Student: An aspartate sits beside a hydrophobic stretch of helix on our target, a RelE/ParE family toxin of a type II toxin-antitoxin system from Actinomycetes. How does the starting nanobody meet it?

Target: MSDQSYRIEVSGSAMRALSRLPEKMADAVLRFLDGPLTENPMRVTKPLGAELDSMRSGYVGIAYRVLVRIDEDKRVVQVMRIAHRADAYRPF

Starting nanobody: EVQLVESGGGLVQAGGSLRLFCAASGFTVSSVAMAWLRQAPGKRREWVALIFRSGSKIYADSVKDRFTISRDNAKNTVSLQMNSLKPEDTAIYFCARHDPPDDILWGQGTQVTVSS

Structure prediction before any mutation:
Amino acid sequence: MSDQSYRIEVSGSAMRALSRLPEKMADAVLRFLDGPLTENPMRVTKPLGAELDSMRSGYVGIAYRVLVRIDEDKRVVQVMRIAHRADAYRPF
Amino acid sequence: EVQLVESGGGLVQAGGSLRLFCAASGFTVSSVAMAWLRQAPGKRREWVALIFRSGSKIYADSVKDRFTISRDNAKNTVSLQMNSLKPEDTAIYFCARHDPPDDILWGQGTQVTVSS
Repeated sequence: MSDQSYRIEVSGSAMRALSRLPEKMADAVLRFLDGPLTENPMRVTKPLGAELDSMRSGYVGIAYRVLVRIDEDKRVVQVMRIAHRADAYRPF
Repeated sequence: EVQLVESGGGLVQAGGSLRLFCAASGFTVSSVAMAWLRQAPGKRREWVALIFRSGSKIYADSVKDRFTISRDNAKNTVSLQMNSLKPEDTAIYFCARHDPPDDILWGQGTQVTVSS
């Protein structure tokens, strides 16, 4: 098993969401992306079901979620959504 | 003391290139995530590019394939190579360090003006 870090890609909509977060929350999200998500995305995310069954959810604090797709072969994590938990799981 | 100082801004014609530099002191640029943001008059600050500790890089869609963020650990600097510049790229560009729980550290900014 490779122990190389994953590469992170962030969608345009997720980048815009990041820009609208309060400064402290934006920093917390970036720390999650730069650390745990890069190091072991499968360990720090939970699989989703139904209309979101291709994605996984990571938790940033109590209130925020990061929805991702993981390509294990290419070792890429695509960040598709950054949102408050109240809105995070609606269909795309 | 922790400081960030941006440089390299200026006036450039559309289609031209500029390279911005961010000199850091008081910490090592490779130990934290570093970013470039920009703010045009009357607009909100927006993320332009970020380089993670791991070396992963992310870019706003509007600058992808035209801008490259990089760091030079020997000089303790982060740079932004900006190619194929457009008038829409006109803004004050800021270097930032992201290391919660501390506040984001900002430089003073450097003006980039792209004339048509």

Tutor: Every structure and outcome here is a computed prediction, plausible but unconfirmed by experiment. Numbering runs sequentially along each chain, without an antibody scheme. The aspartate, target Asp34, forms a salt bridge with binder Arg53 in CDR2. Binder Trp47, Leu50, Phe52 and Ile58 cover a hydrophobic patch including target Ile8, Val10, Met15 and Leu30, while CDR3 reaches target Asp27 and Arg31. Each mutant is built on and compared with the best design so far, the template.

Student: What happens with binder Arg53 to Tyr, Ser56 to Ile and Ile104 to Arg?

Tutor: Arg53 pairs with target Asp34, Ser56 grazes target residues 6 to 8, and Ile104 in CDR3 rests against target Asp27. The mutant ranks worse. Its pose is uncertain, though losing the salt bridge may contribute.

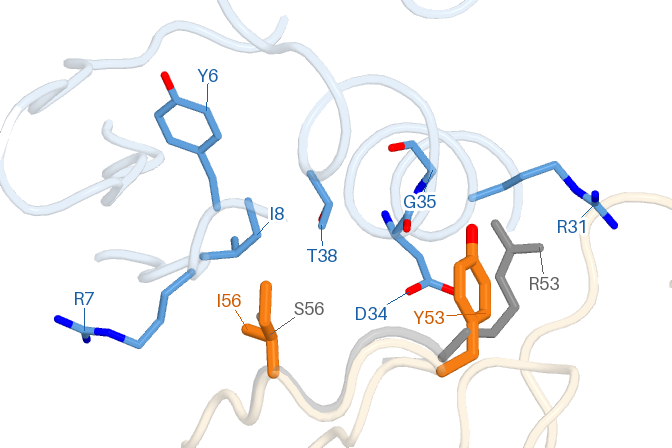
Arg53 to Tyr and Ser56 to Ile overlaid near target Ile8 and Asp34, with old side chains gray, new ones orange and target residues blue. Only one of the repeated predictions is pictured each time, with dashes for its possible hydrogen bonds; the text counts only contacts that most of the models share.

Student: And Ser56 to Pro, Tyr59 to Met and Ile104 to Leu?

Tutor: Ser56 and Ile104 sit as before, and Tyr59 in CDR2 brushes target Met15. These swaps are predicted to destabilize the complex. No reliable pose shows why, but proline could constrain CDR2 awkwardly.

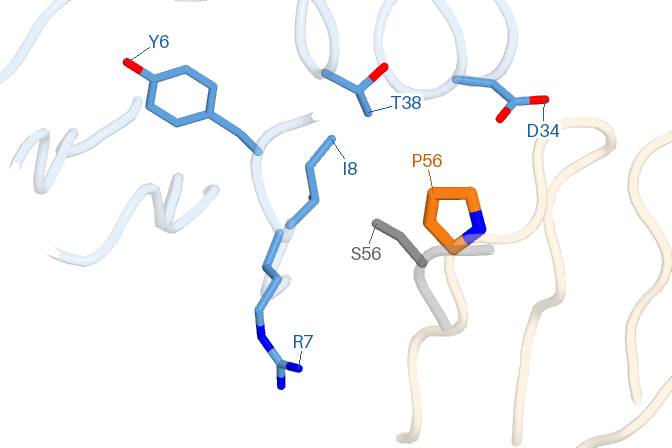
Ser56 to Pro near target Tyr6, Arg7 and Ile8.

Student: What about Arg53 to Asp alone?

Tutor: Besides its salt bridge, Arg53 makes a backbone hydrogen bond to target Asp34. This mutant is predicted to bind more weakly. Its placement is unclear, but the swap probably turns attraction into repulsion between two carboxylates.

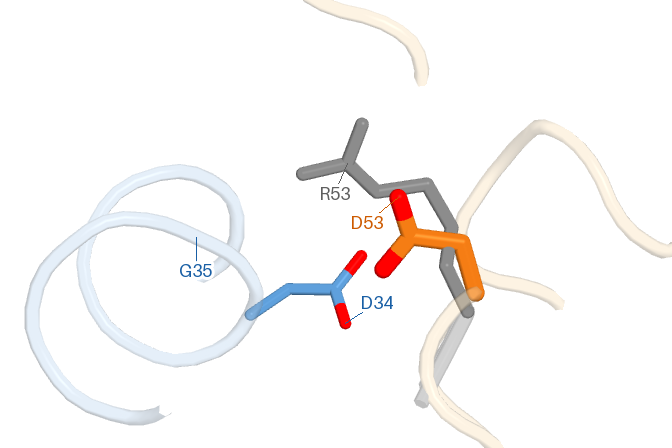
Arg53 to Asp overlaid near target Asp34 and Gly35.

Student: How about Leu50 to Lys, Ser54 to Gly and Tyr59 to Lys?

Tutor: In CDR2, Leu50 lies against target Leu30, Ser54 skims target Ser5 and Thr38, and Tyr59 skims target Met15. The mutant ranks far worse, with no dependable pose. Burying lysine's charge at position 50 is a plausible cause, though the swaps aren't separated.

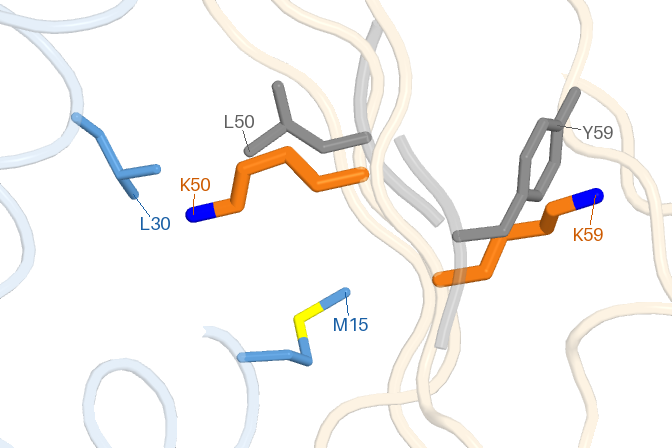
Leu50 to Lys and Tyr59 to Lys near target Met15 and Leu30.

Student: What of Phe52 to Leu, Ser54 to Asn and Ile104 to Asn?

Tutor: Phe52 contacts target Ile8, Leu33 and Asp34, Ser54 hardly reaches the target, and Ile104 meets target Asp27. Predicted binding is far tighter, and this becomes the template. Leu52 keeps contact with Ile8 and Asp34, Asn54 hydrogen bonds to target Ser5 and the Tyr6 backbone, and Asn104 hydrogen bonds to Asp27. Binder Asp61 also meets target Gly12. Asparagine's longer reach at 54 may help, but no swap can claim sole credit.

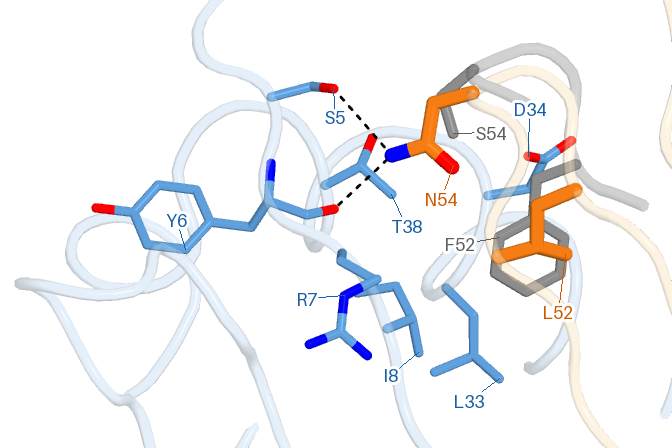
Phe52 to Leu and Ser54 to Asn near target Ser5, Tyr6, Ile8 and Asp34.

Student: What do Ser56 to Lys and Tyr59 to Phe do?

Tutor: Ser56 now hydrogen bonds to the backbone of target Ile8, while Tyr59 still grazes target Met15. The pair is predicted to destabilize the complex greatly. The pose is unresolved, but lysine probably fits poorly where a small hydroxyl meets the target's strand.

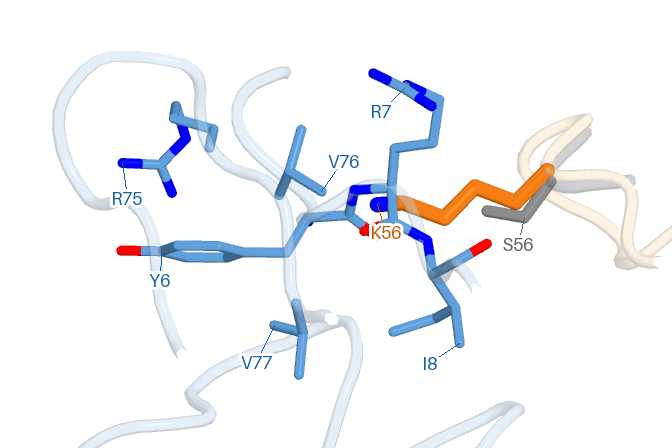
Ser56 to Lys overlaid near target Tyr6, Arg7 and Ile8.

Student: And Ala33 to Gly, Leu52 to Ile, Tyr59 to Glu and Pro100 to Leu?

Tutor: Ala33 in CDR1 brushes target Asp34, Leu52 contacts target Ile8 and Asp34, Tyr59 borders target Met15, and Pro100 in CDR3 leans on target Asp27 and Arg31. This mutant ranks far worse. Without a trustworthy pose, the contacts can't identify the cause.

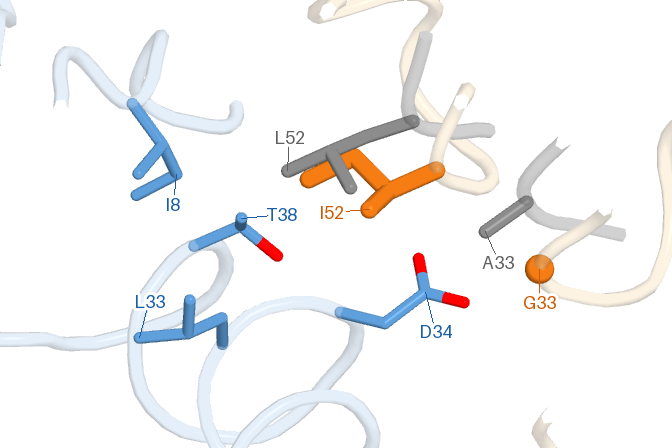
Leu52 to Ile and Ala33 to Gly near target Ile8, Leu33 and Asp34.

Student: What about Ile58 to Lys with Asn104 to Met?

Tutor: Ile58 in CDR2 covers target Val10, and Asn104 hydrogen bonds to target Asp27. Much weaker binding is predicted, with no clear placement. Methionine can't keep that bond, and lysine brings a charge to a hydrophobic surface, likely a costly mismatch.

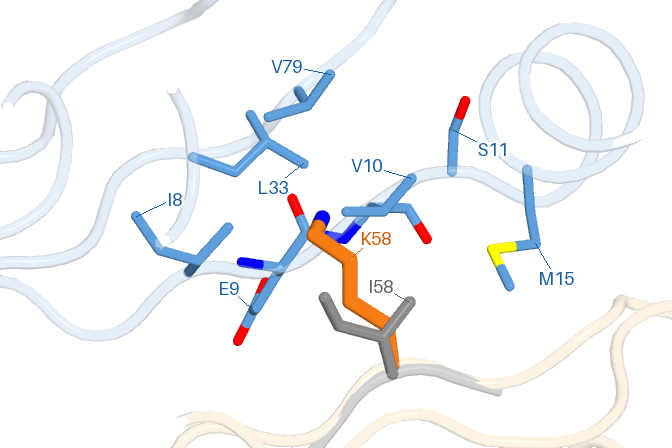
Ile58 to Lys overlaid near target Ile8, Val10 and Met15.

Student: And Asn104 to Ile by itself?

Tutor: That gives up the hydrogen bond to target Asp27 and restores the starting residue. It ranks better and becomes the template. Ile104 rests against Asp27, and binder His98 gains contact with target Arg31. Binder Trp47 leaves target Met15 but gains a backbone hydrogen bond to target Ser19. Perhaps the asparagine's bond is worth little in competition with water. The earlier large gain therefore probably comes from the swaps at 52 and 54.

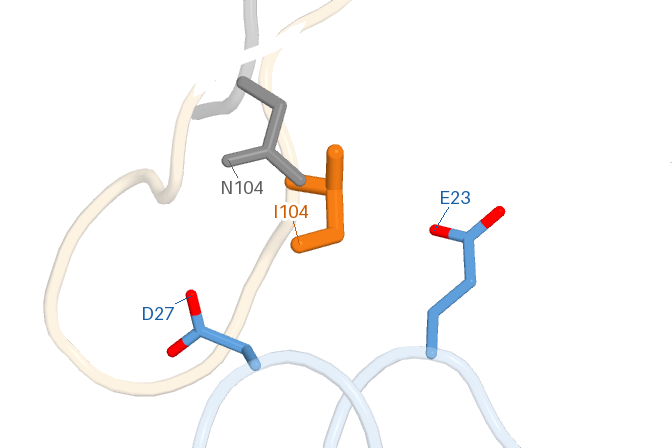
Asn104 to Ile near target Glu23 and Asp27.

Student: How do Val32 to Ile and Asp103 to Glu fare?

Tutor: Val32 in CDR1 grazes target Asp34, and Asp103 in CDR3 sits close to the similarly charged target Glu23. The swaps are predicted to stabilize the complex, and both join the template. Ile32 still only grazes Asp34, Glu103 lightly contacts target Glu23 and Asp27, and binder Ile104 gains a backbone hydrogen bond to Glu23. The longer glutamate may let the negative charges separate.

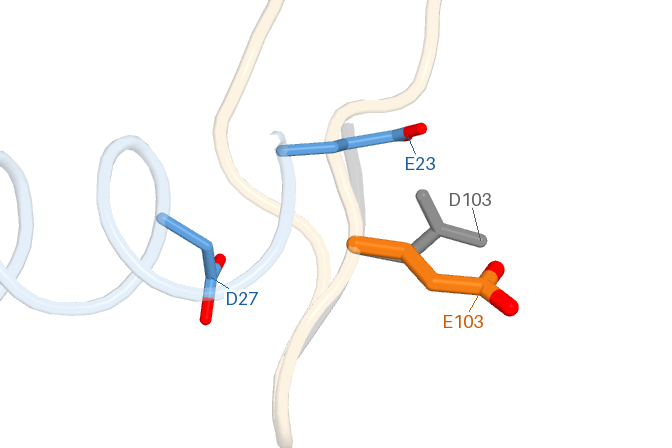
Asp103 to Glu near target Glu23 and Asp27.

Student: Suppose we take Ile32 to Val, Asp102 to Glu, Glu103 to Asp and Ile104 to Leu?

Tutor: Asp102 touches target Lys24, and the others sit as just described. The ranking is about the same, so the template stays. Val32 and Glu102 make only light contact, Asp103 again approaches target Glu23, and Leu104 keeps target Asp27 but loses Glu23. The contacts don't explain why undoing the previous swaps costs so little here.

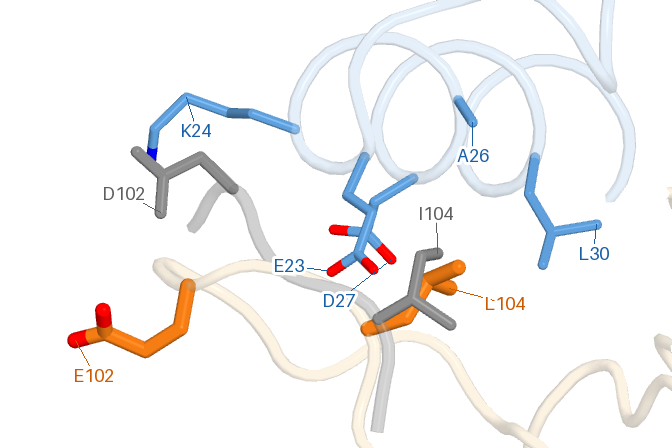
Ile104 to Leu and Asp102 to Glu near target Glu23, Lys24 and Asp27.

Student: What of Ile32 to Val, Ala33 to Gly, Tyr59 to Glu and Pro100 to Val?

Tutor: Ala33 now nestles against target Asp34 and bonds to it through the backbone. Ile32 skims that aspartate, Tyr59 target Met15, and Pro100 target Asp27 and Arg31. The mutant is predicted to bind more weakly. Gly33 keeps the bond but loses the packing. Despite gains elsewhere, binder Arg53 loses a salt bridge to target Glu39, and binder His98 and Pro101 lose contacts with Arg31. Any of these losses could contribute.

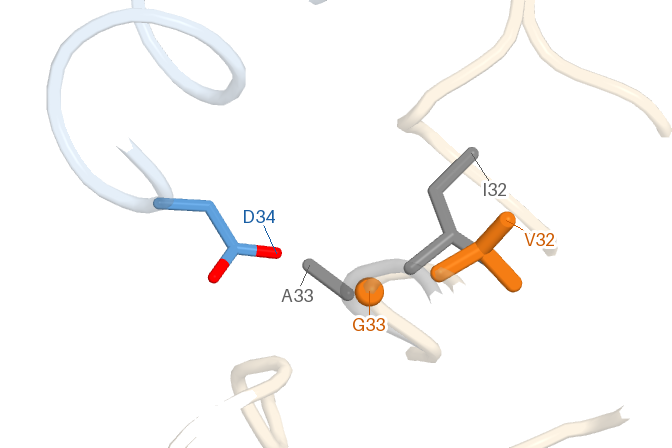
Ala33 to Gly and Ile32 to Val near target Asp34.

Student: And Asp102 to Gln alone?

Tutor: Asp102 lies against target Lys24. Predicted binding is essentially unchanged, and the swap isn't kept. Gln102 finds no lasting partner, and binder Pro101 and Ile104 lose backbone bonds to target Arg31 and Glu23, suggesting these particular contacts add little.

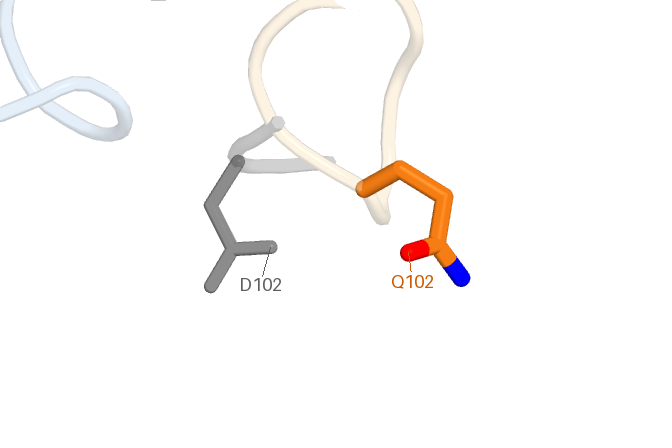
Asp102 to Gln, with the old binder overlaid on the new pose and no target residue near enough to draw.

Student: What happens with Leu52 to Asn and Asn54 to His?

Tutor: Leu52 rests on target Ile8 and Asp34, and Asn54 hydrogen bonds to target Ser5 and the Tyr6 backbone. The pair ranks far worse and has no convincing pose. A polar amide probably suits Ile8 less than leucine does, and histidine's ring may not reproduce asparagine's bonding geometry.

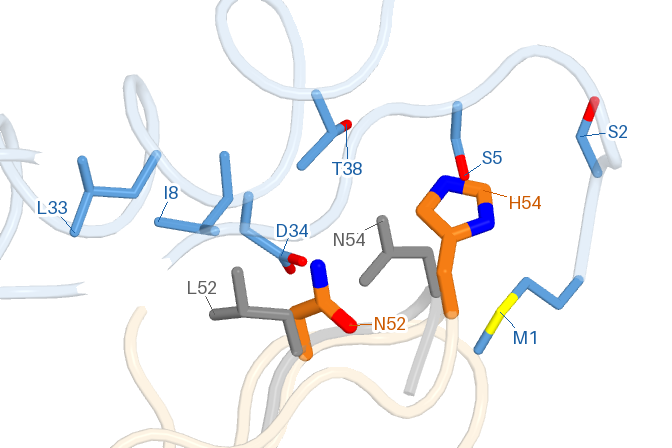
Asn54 to His and Leu52 to Asn overlaid near target Ser5, Ile8 and Asp34.

Student: What about Tyr59 to Asn and Pro100 to Ser?

Tutor: Tyr59 brushes target Met15, and Pro100 target Asp27 and Arg31. The mutant ranks about level, leaving the template in place. Both new side chains remain peripheral, and a backbone bond to Arg31 passes from binder Pro101 to Asp99, possibly an even trade.

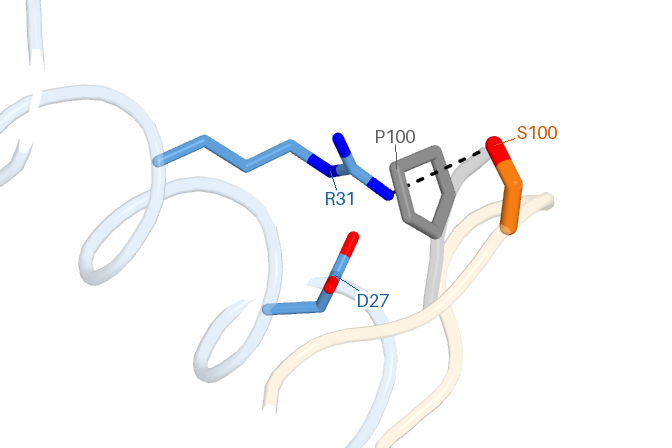
Pro100 to Ser near target Asp27 and Arg31.

Student: And Lys57 to Ile, His98 to Ile, Pro100 to Gln and Pro101 to Asp?

Tutor: Lys57 in CDR2 has no regular partner. In CDR3, His98 contacts target Asp27, Leu30 and Arg31, Pro100 skims Asp27 and Arg31, and the Pro101 backbone bonds to Arg31. This mutant is predicted to bind more tightly and becomes the template. Ile57 stays unengaged, Ile98 keeps only Leu30, and Asp101 grazes Arg31. Gln100 lies against that arginine and hydrogen bonds with it, as do the backbones of binder Asp99 and Asp102. Removing the prolines may let the loop settle around Arg31, outweighing losses such as the salt bridge to target Glu39, though no swap is isolated.

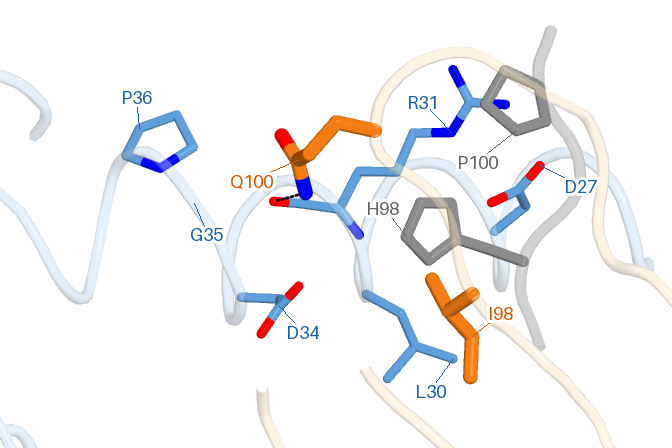
His98 to Ile and Pro100 to Gln near target Asp27, Leu30 and Arg31.

Student: How about Asp102 to Glu alone?

Tutor: Asp102 bonds to target Arg31 through its backbone. The predicted stability hardly moves, so aspartate stays. Glu102 makes the same bond, which presumably doesn't depend on side chain length.

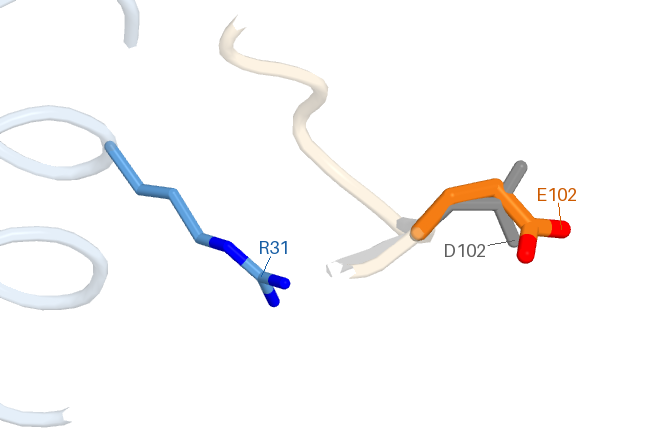
Asp102 to Glu near target Arg31.

Student: What do Leu50 to Phe and Ile98 to Leu do?

Tutor: Both residues touch target Leu30, and Leu50 also meets target Met15. Far weaker binding is predicted. Those contacts persist and Phe50 adds target Leu18, but binder Trp47 loses its backbone bond to target Ser19. The larger ring may crowd this patch, although the altered branching at 98 could also matter.

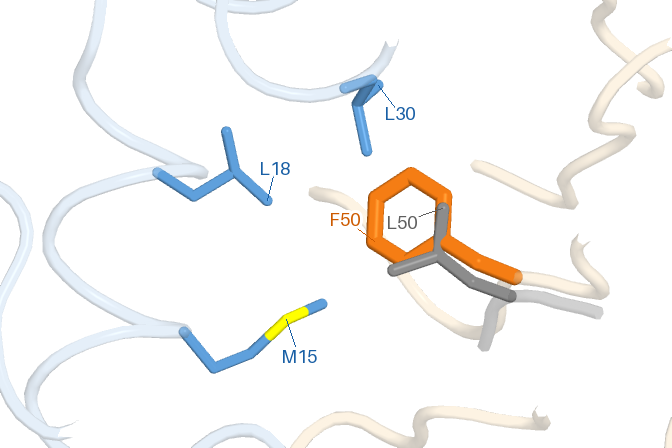
Leu50 to Phe near target Met15, Leu18 and Leu30.

Student: And Ala33 to Val with Asp99 to Lys?

Tutor: Ala33 sits against target Asp34, and the Asp99 backbone bonds to target Arg31. The mutant ranks worse. Val33 still touches Asp34 and Lys99 adds a backbone bond to target Asp27, but binder Gln100 loses its packing and side chain bond with Arg31. Lysine's charge may disturb the loop around that arginine, or valine may be too bulky.

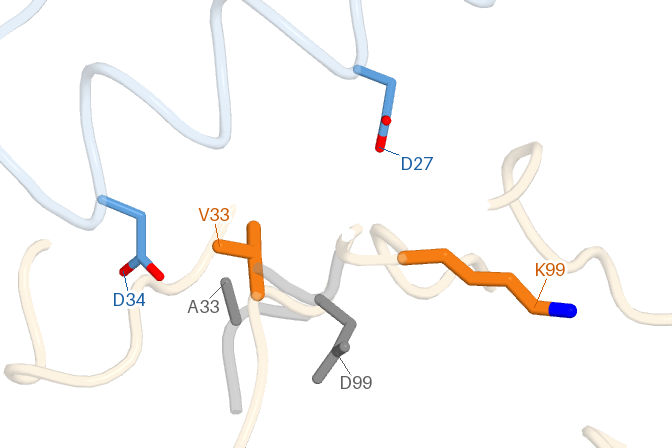
Asp99 to Lys and Ala33 to Val near target Asp27 and Asp34.

Student: Which design ranks best overall, and what does this target want?

Tutor: The current template, which ranks far better than the start. It carries Val32 to Ile, Phe52 to Leu, Ser54 to Asn, Lys57 to Ile, His98 to Ile, Pro100 to Gln, Pro101 to Asp and Asp103 to Glu.

Final nanobody: EVQLVESGGGLVQAGGSLRLFCAASGFTVSSIAMAWLRQAPGKRREWVALILRNGSIIYADSVKDRFTISRDNAKNTVSLQMNSLKPEDTAIYFCARIDQDDEILWGQGTQVTVSS

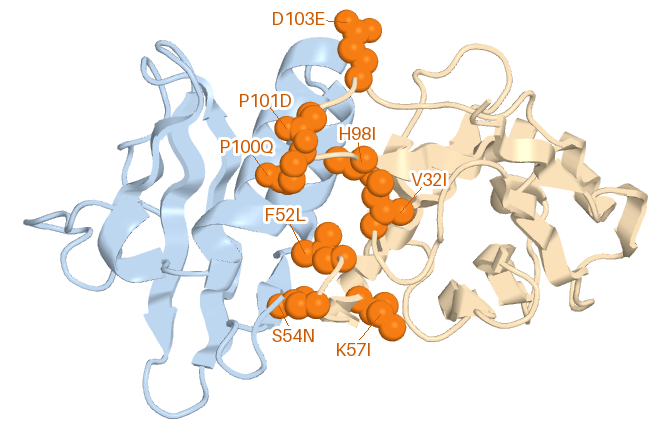
The final complex, with the target pale blue, the binder pale orange and side chains that differ from the start as orange spheres.

The predictions favor a hydrophobic center, with binder Trp47 and the aliphatic Leu50, Leu52, Ile58 and Ile98 covering target Ile8, Val10, Met15, Leu18 and Leu30. Around it, they favor binder Arg53 and a small Ala33 against target Asp34, and the compact polar Asn54 and Ser56 bonding along target residues 5 to 8. In CDR3 they favor Gln100 and neighboring backbone groups around target Arg31, and isoleucine over asparagine at 104, while position 102 is tolerant. They disfavor an acid at 53 and, judging from combined swaps, lysine at 50, 56 or 58, a ring at 50 and a polar residue at 52.